# Side-chain recognition at a fasciclin domain

The target is a fasciclin domain-containing protein from Litoribacter.

Target sequence: MRSIALLMCLAILGLMSCHQDIDEVLEERTIIQILQENANFSLLEEALIAADLADDLMSDGPFTLFAPSNDAFNSYLSAHGEDMEMFLARPGVRDLLLYHLLSGELLSAQIPNAAMESLLPNKALTFQSSGTNITINDSASILTPDVEASNGVIHGIDQILIPPVDSVGVNFER

Starting binder, a 74-residue minibinder: QRKYRFVARAYREYVRFLREKIEAGERVTEEDFLRNLRNFLRRYYEEGGDEEVLEMLPNLLYRIFQRYVEKYNQ

Folding the sequences together gives this model.
Amino acid sequence: MRSIALLMCLAILGLMSCHQDIDEVLEERTIIQILQENANFSLLEEALIAADLADDLMSDGPFTLFAPSNDAFNSYLSAHGEDMEMFLARPGVRDLLLYHLLSGELLSAQIPNAAMESLLPNKALTFQSSGTNITINDSASILTPDVEASNGVIHGIDQILIPPVDSVGVNFER
Amino acid sequence: QRKYRFVARAYREYVRFLREKIEAGERVTEEDFLRNLRNFLRRYYEEGGDEEVLEMLPNLLYRIFQRYVEKYNQ
Repeated sequence: MRSIALLMCLAILGLMSCHQDIDEVLEERTIIQILQENANFSLLEEALIAADLADDLMSDGPFTLFAPSNDAFNSYLSAHGEDMEMFLARPGVRDLLLYHLLSGELLSAQIPNAAMESLLPNKALTFQSSGTNITINDSASILTPDVEASNGVIHGIDQILIPPVDSVGVNFER
Repeated sequence: QRKYRFVARAYREYVRFLREKIEAGERVTEEDFLRNLRNFLRRYYEEGGDEEVLEMLPNLLYRIFQRYVEKYNQ
């Protein structure tokens, strides 16, 4: 995996591209490393880096991440007339990303038909579980469950999760 | 260690560079991408370099470069 990307960059830059790290055998990858290696989550990876959350997702956790796909991001951006740069410049993008995280490793079979606290303080995710179909906040669906990482689990989802607004204006609209 | 802090800083600098190019009516070019990337990698190497950043940073910035080319170099 990393050898292809590194080889391309070293070849482009004219650096020592012949040297590769070959002692990589069987490593369990952190959540952020899994996102790096999956092109379908490149916008989420960018958002996590821009919001200074990537180092936190390297920690032991464990975490559960509900990961919007690039399609989920692009649908949101298109619906709001935004590009990624406008989205990332909004105040509250870090809070929005924390809303996609739970403390603990919650596999899909363990997701309750109930609300659970996110890592955004005082903001819960509400799960609707019907057989194998799980939706979040009556809206987002888990499409790619149970992607296990060394420090948690990733569930791919089809929409960006928007934290509920309790009293004032909305930082991000549905 | 906050190794992704460098990546976040490089990301912000490159996006600012691209925005300035677009606002000036200039084309987004591969030559400028490679120049920016080389400078970021050199600075990172001087800070003690981690191989994970050497993999992550080029991939991230290349995807951003491609997005800007697709959107603005019509």

All structures and binding outcomes described here are computed predictions, not measurements.

## The binder's second helix

Step 1 sets Leu34→Arg against its parent, the starting design, and the predicted advantage in binding goes to the parent. Neither side chain at this helix 2 position makes steady contact with the target. Elsewhere, binder Arg19 stops resting against target Glu85, but the contacts offer no clear explanation.

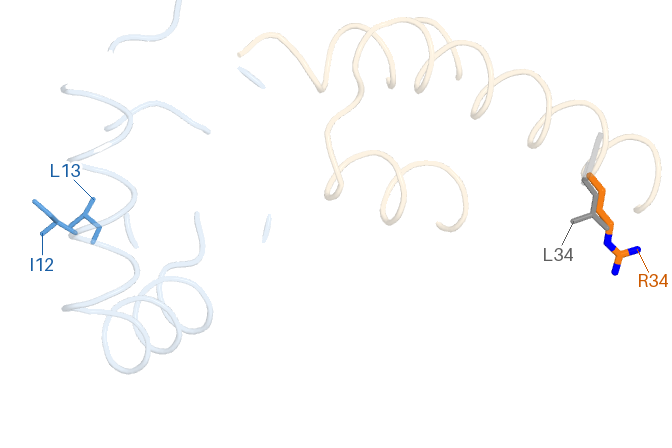
Leu34→Arg with target Ile12 and Leu13, the old side chain in gray, the new one in orange and the target's residues in blue. Only one of the repeated predictions is pictured each time, with dashes for its possible hydrogen bonds; a bond that most other predictions lack is treated as absent in the text.

In step 2, according to the structural model, Leu34→Gln increases binding. Glutamine also stays clear of the target, while binder Lys3 gains contact with target Met58. Arg19 again withdraws from target Glu85, so that loss cannot account for the opposite outcomes. Any benefit of this neutral polar side chain is presumably indirect. The Gln34 variant becomes the parent.

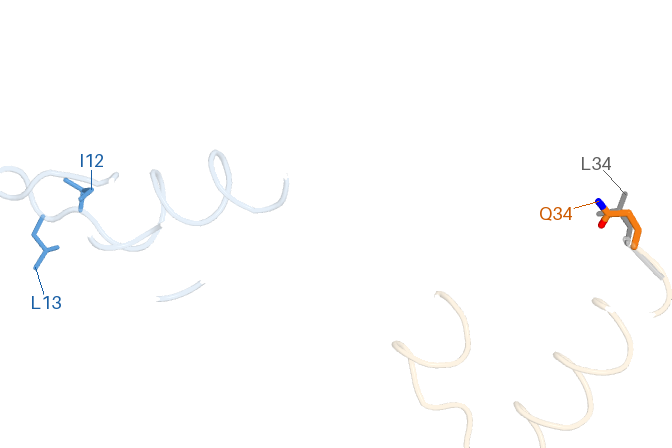
Leu34→Gln with target Ile12 and Leu13.

## The face formed by helices 1 and 3

Step 3 combines Arg12→Pro, Glu52→Asp and Arg63→Lys, and the predicted hold on the target is far looser. The variant cannot be placed reliably. In the parent, Arg12 pairs with target Asp52, loop residue Glu52 hydrogen-bonds to target Gln33, and Arg63 lies against target Ser42 while forming a salt bridge with Glu45. The aspartate and lysine keep their charges but have less reach, and proline in mid-helix may disrupt helix 1. Any of these could contribute.

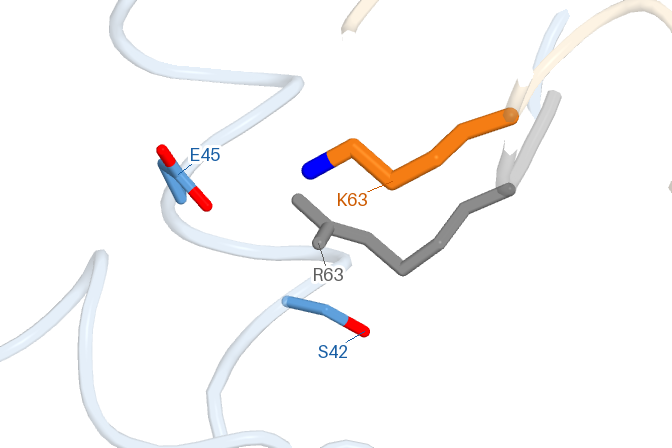
Arg63→Lys with target Ser42 and Glu45.

Upon Val7→Phe, Tyr11→Lys and Met56→Trp in step 4, the complex is predicted to form far less readily. No dependable binding arrangement emerges. The parent's Val7 and Met56 both meet target Ile49, with Met56 also reaching target Gln36 and Glu45, and large rings may crowd this patch. The parent's Tyr11 lies over target Glu46 and Ala50 and hydrogen-bonds to Glu46. Lysine suits that acid in charge but lacks the ring's flat surface.

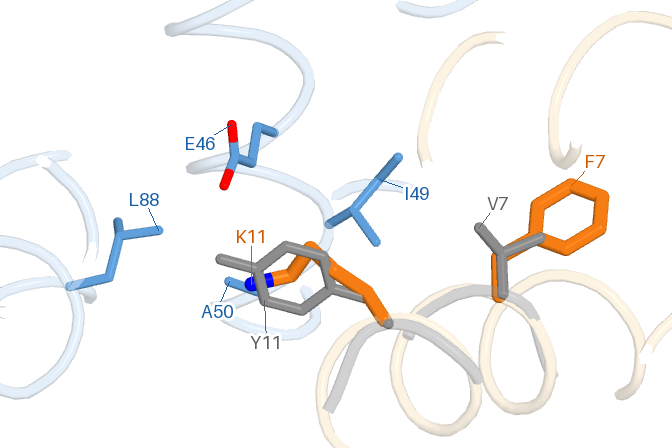
Tyr11→Lys and Val7→Phe, overlaid on the parent's pose, with target Glu46, Ile49, Ala50 and Leu88.

In terms of predicted binding, step 5, comprising Ala8→Arg, Val15→Leu and Glu52→Ser, is a setback from the parent. Arg8 keeps alanine's contact with target Ile49, reaches target Asp52 and hydrogen-bonds to the backbone of target Ala50. Leu15, like valine, only grazes target Glu85, and Ser52 gives up the bond to target Gln33. Meanwhile, binder Lys3 and Tyr4 lose their backbone hydrogen bonds to target Asp55, and Lys3 leaves target Met58. The new contacts may come at the expense of seating the start of helix 1.

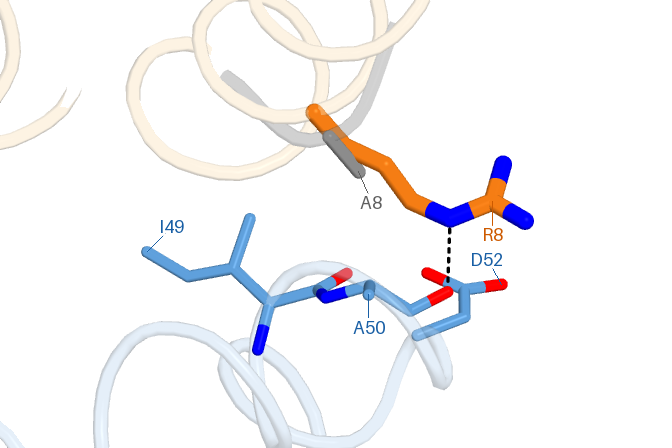
Ala8→Arg with target Ile49, Ala50 and Asp52.

## The N-terminal end and its neighbors

Step 6 compares Gln1→Asn, Tyr4→Leu and Arg19→Tyr with the parent, which has a large predicted advantage in binding. The variant's position is uncertain. Gln1 and Arg19 are marginal in the parent, brushing target Asp55 and Glu85 respectively. Tyr4, however, nestles among target Ile32, Ala54, Asp55 and Met58. A leucine may cover this largely nonpolar patch poorly, making it the likeliest cause, though it is not tested alone.

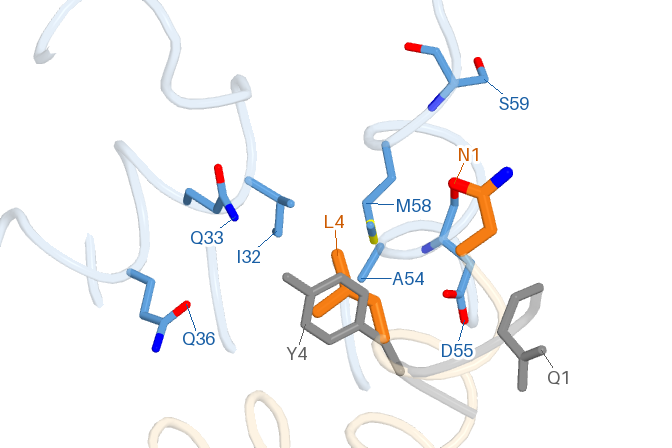
Tyr4→Leu and Gln1→Asn, overlaid on the parent's pose, with target Ile32, Gln33, Gln36, Ala54, Asp55, Met58 and Ser59.

In step 7, the model indicates that Lys3→Pro, Tyr11→Arg and Met56→Ala greatly decrease binding. It finds no convincing placement. Proline has no amide hydrogen to donate where Lys3 makes a backbone bond to target Asp55. Arginine replaces the ring over target Glu46 and Ala50, and alanine is too short to span target Gln36, Glu45 and Ile49 as methionine does. This step alone cannot separate those effects.

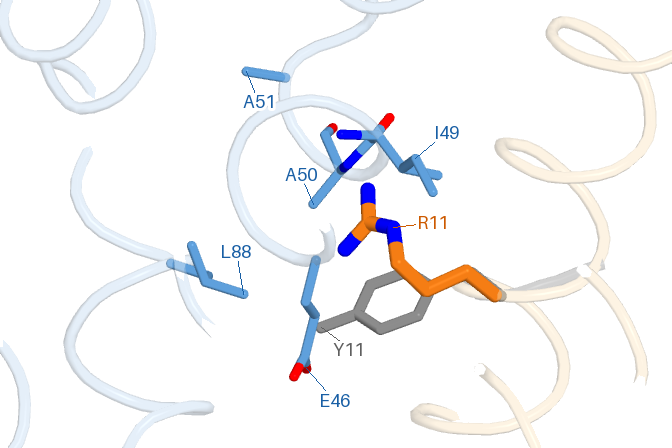
Tyr11→Arg, overlaid on the parent's pose, with target Glu46, Ile49, Ala50, Ala51 and Leu88.

Step 8 introduces Arg2→Glu, Ala8→Gly and Arg19→Glu, and the predicted hold is neither appreciably tighter nor looser. Reversing the charge in the N-terminal loop removes a salt bridge to target Asp56 and most contact with Asp55. Gly8 only skims target Ile49 and Asp52, and position 19 remains at the fringe of target Glu85. The lost contacts seem dispensable, unless the substitutions offset one another. The parent is kept.

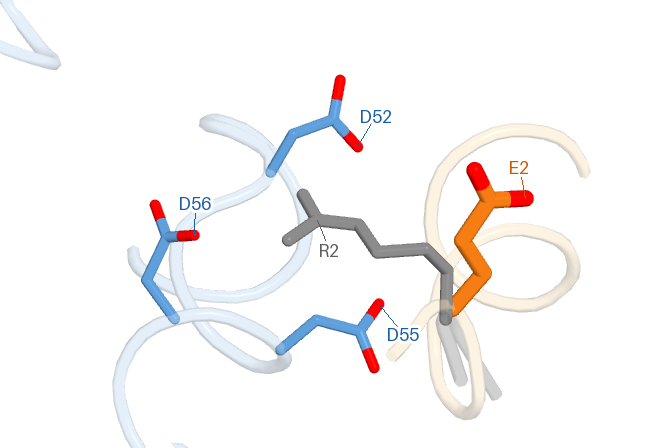
Arg2→Glu with target Asp52, Asp55 and Asp56.

With Arg2→Tyr, Arg5→Asn and Leu60→Tyr in step 9, the complex is expected to form much less readily. Tyr2 loses the salt bridge to target Asp56, and Asn5 loses the backbone bond to target Asp55. On helix 3, Tyr60 extends leucine's contacts with target Glu46 and Ile49 to include Glu45, but binder Met56 lets go of Glu45 and Ile49, and Lys71 parts from target Asp83. New contacts from binder Tyr11 to target Leu88, and from Arg19 to target Asp83 and Glu85, apparently do not compensate. The larger ring at 60 may displace its neighbors, although the N-terminal losses could matter as much.

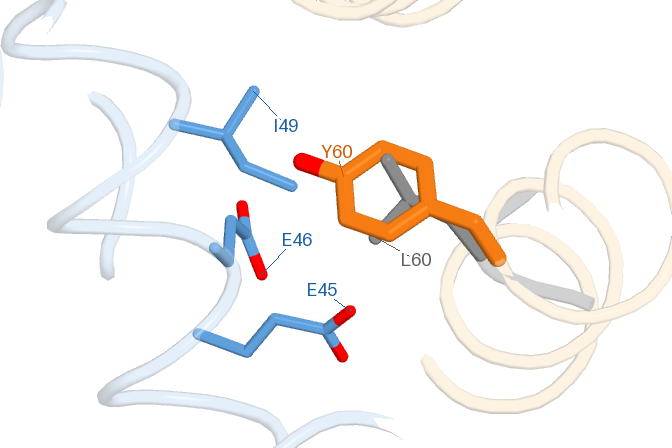
Leu60→Tyr, with the parent overlaid on the variant's pose, beside target Glu45, Glu46 and Ile49.

## Around target Glu46 and Ile49

For predicted binding, step 10, with Val7→Asp, Tyr11→Leu and Glu52→Asn, is a large move backward. No trustworthy complex results. Aspartate puts a charge where valine meets the nonpolar target Ile49, on an already acidic surface. Leucine is hydrophobic but cannot supply tyrosine's hydrogen bond to target Glu46, and the shorter Asn52 may fall short of target Gln33.

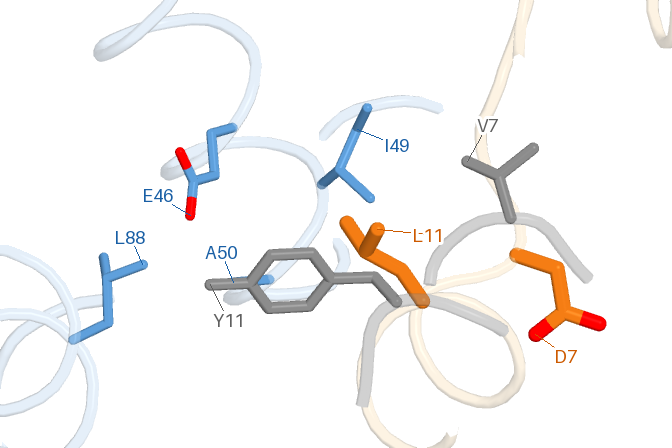
Tyr11→Leu and Val7→Asp, overlaid on the parent's pose, with target Glu46, Ile49, Ala50 and Leu88.

Step 11 weighs Tyr4→Phe, Glu52→Asn and Arg67→Tyr against the parent, and predicted binding favors the parent by a wide margin. The variant has no well-defined docking position. Phenylalanine retains the ring at position 4 and removes only its hydroxyl, while Asn52 again alters the partner of target Gln33. Arg67, on helix 3, forms a salt bridge with target Glu46 and leans on Met84, and a neutral tyrosine cannot reproduce that charge pairing. The result therefore does not establish that Tyr4 needs its hydroxyl.

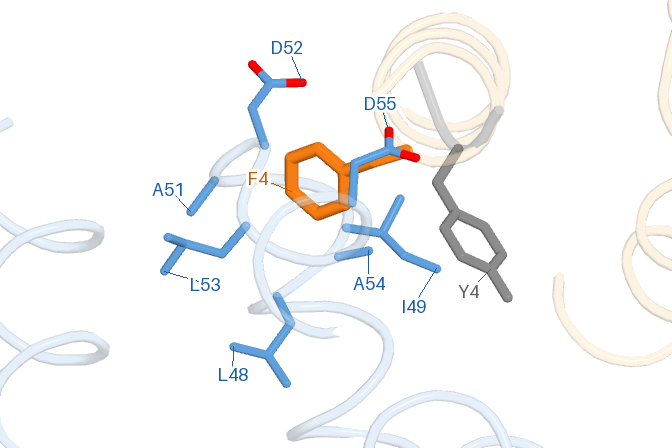
Tyr4→Phe, overlaid on the parent's pose, with target Leu48, Ile49 and Ala51 through Asp55.

In step 12, the model finds that Leu60→Ile leaves binding essentially unaffected. Isoleucine keeps the contact with target Ile49 but drops that with Glu46, and binder Met56 loses touch with target Glu45. An aliphatic side chain of this size against Ile49 appears sufficient. The parent retains Leu60.

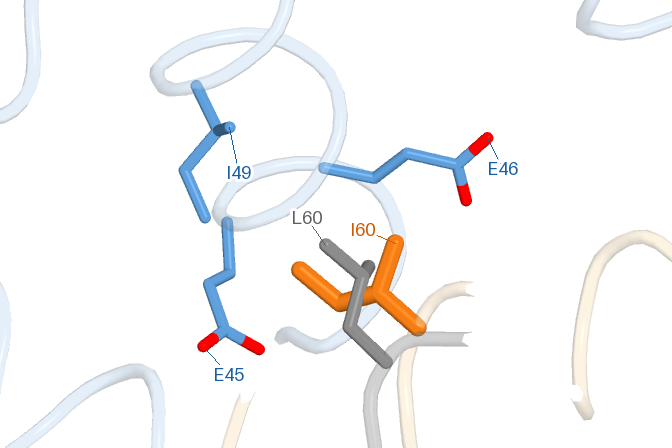
Leu60→Ile with target Glu45, Glu46 and Ile49.

Step 13 brings together Lys3→Pro, Arg16→Glu and Met56→Ala, and the predicted hold on the target is tighter. Locally, contact shrinks: Pro3 gives up target Met58 and the backbone bond to Asp55, Ala56 only brushes target Gln36, and position 16 stays off the interface. However, binder Tyr4 now reaches target Ile49, and Arg2 and Arg5 take over from Arg12 in pairing with target Asp52.

Proline is often well accommodated in a helix's first turn, and a smaller residue at 56 may let helix 1 settle differently, but no single substitution can be credited. Because Pro3 and Ala56 also appear in step 7, suspicion there shifts to Tyr11→Arg. All three substitutions pass into the new parent.

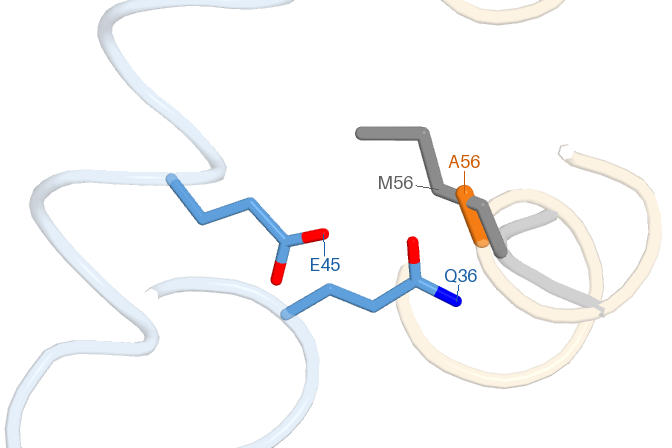
Met56→Ala, with the previous parent overlaid on the variant's pose, beside target Gln36 and Glu45.

## The end of helix 3 and target Glu85

Upon Tyr11→Arg, Leu60→Ile and Tyr68→Phe in step 14, the modelled complex forms far less readily. Its geometry is left unresolved. In this parent, Tyr11 contacts target Leu88 as well as Glu46 and Ala50, and Tyr68 rests against target Glu85. Since Ile60 is tolerated in step 12, the loss of Tyr11 is a stronger suspect, though the hydroxyl removed at 68 may also matter.

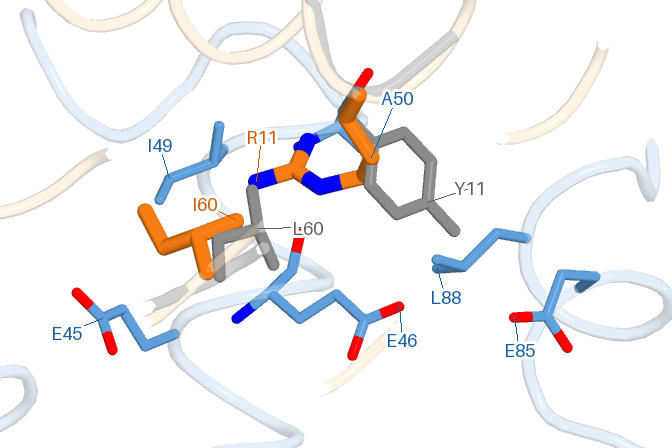
Tyr11→Arg and Leu60→Ile, overlaid on the parent's pose, with target Glu45, Glu46, Ile49, Ala50, Glu85 and Leu88.

In predicted binding, step 15, consisting of Arg19→Asn, Glu55→Ser and Tyr68→Arg, is a large loss relative to the parent. The binder shifts on the target. Asn19 and Ser55 lose faint contacts with target Glu85 and Gln36 respectively, and Arg68 leaves Glu85 for a glancing contact with target Met58. Binder Arg5 also separates from target Asp52, and Tyr11 from target Leu88. Of the replaced residues, Tyr68 has the most contact to lose.

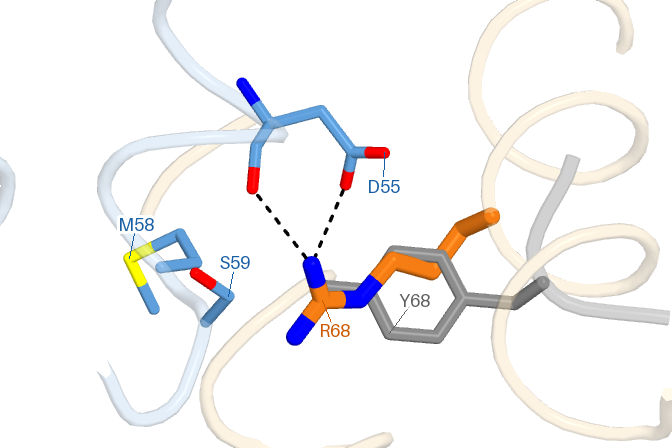
Tyr68→Arg, with the parent overlaid on the variant's pose, beside target Asp55, Met58 and Ser59.

Step 16 matches Tyr68→Arg alone against the parent, and the predicted binding advantage lies heavily with the parent. The variant cannot be docked with confidence, and this substitution could by itself account for step 15. Although a cation beside target Glu85 looks attractive, the site seems to prefer tyrosine's rigid ring, which may also support the binder's own fold.

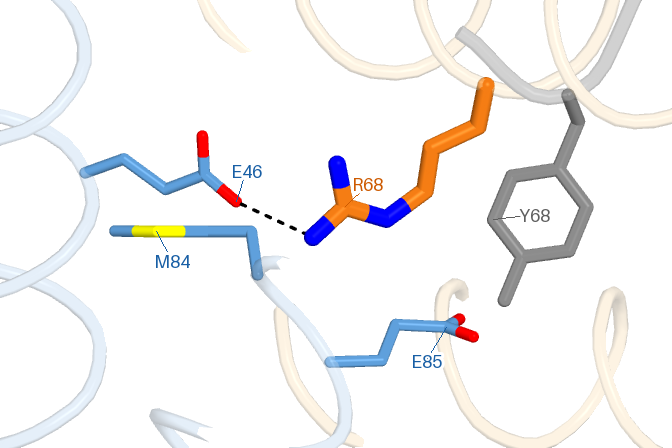
Tyr68→Arg with target Glu46, Met84 and Glu85.

In step 17, according to the model, Arg67→Phe sharply decreases binding. No reliable pose is found. The parent's Arg67 bridges target Glu46 and Glu85 while lying against Met84. Phenylalanine might suit the methionine, but it offers nothing to either carboxylate. Together with the tyrosine in step 11, this suggests that the position needs positive charge, which an aromatic ring cannot replace.

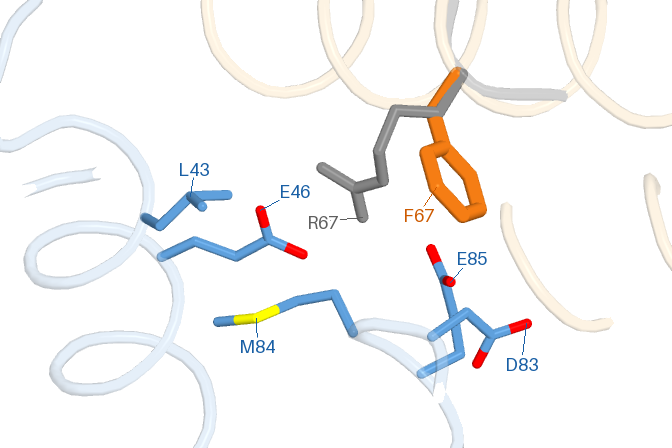
Arg67→Phe, overlaid on the parent's pose, with target Leu43, Glu46, Asp83, Met84 and Glu85.

Step 18 makes the substitutions Tyr11→Lys, Arg12→Gln and Glu51→Val, and the expected hold is much looser. The binder's placement is again doubtful. In the parent, Arg12 only skirts target Ala50, and loop residue Glu51 has no steady partner. That points to the loss of Tyr11, with its bond to target Glu46 and its cover over Ala50 and Leu88, though indirect effects of the other substitutions remain possible.

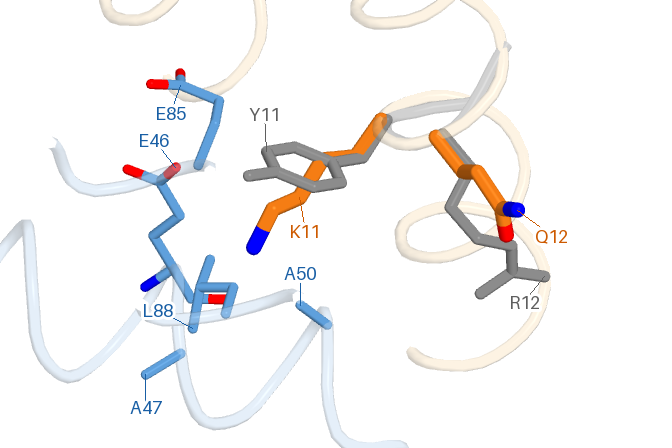
Tyr11→Lys and Arg12→Gln, overlaid on the parent's pose, with target Glu46, Ala47, Ala50, Glu85 and Leu88.

## What the target asks of a binder

The best design is the step 13 variant, carrying Lys3→Pro, Arg16→Glu, Leu34→Gln and Met56→Ala. Its interface is modelled with confidence, and it is predicted to bind better than the starting design.

Final sequence: QRPYRFVARAYREYVEFLREKIEAGERVTEEDFQRNLRNFLRRYYEEGGDEEVLEALPNLLYRIFQRYVEKYNQ

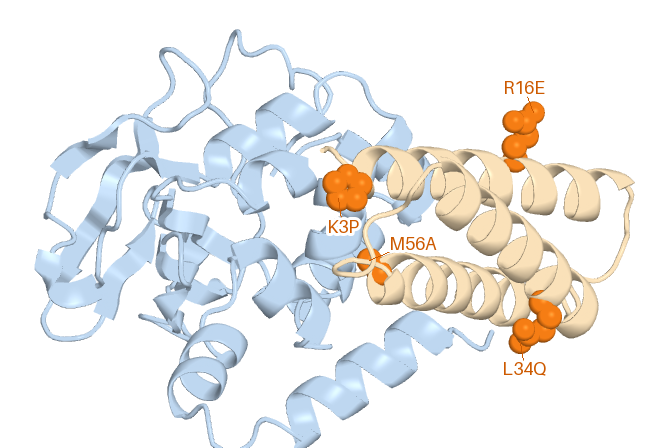
The final complex, with the target in pale blue, the binder in pale orange and the side chains that differ from the start as orange spheres.

The predictions favor a binder that covers the nonpolar patch around target Ile49 and meets the surrounding acids with well-placed cations. On helix 1, Tyr4 lies against target Ile32, Ile49, Ala54, Asp55 and Met58 and hydrogen-bonds to Gln36, while the backbone of binder residues 4 and 5 engages target Asp55. Tyr11 combines a ring over target Ala50 and Leu88 with a hydrogen bond to Glu46. Every variant lacking either tyrosine fares far worse, though always with other substitutions present. Compact nonpolar residues at binder positions 7, 8 and 60 complete the cover of target Ile49, with leucine or isoleucine serving at 60.

The most direct evidence supports keeping Arg67 between target Glu46 and Glu85, and Tyr68 against Glu85. Around them, the binder's Arg63 pairs with target Glu45, Lys71 with Asp83, Arg5 with Asp52, and the apparently more expendable Arg2 with Asp52 and Asp56. Away from the interface, glutamine is favored at binder position 34, for reasons the contacts do not reveal.

The predictions discourage trading the interface tyrosines for cations simply because the target is acidic, or replacing Arg67 with a ring. More tentatively, they argue against bulk or negative charge beside target Ile49, and against proline in the middle of helix 1.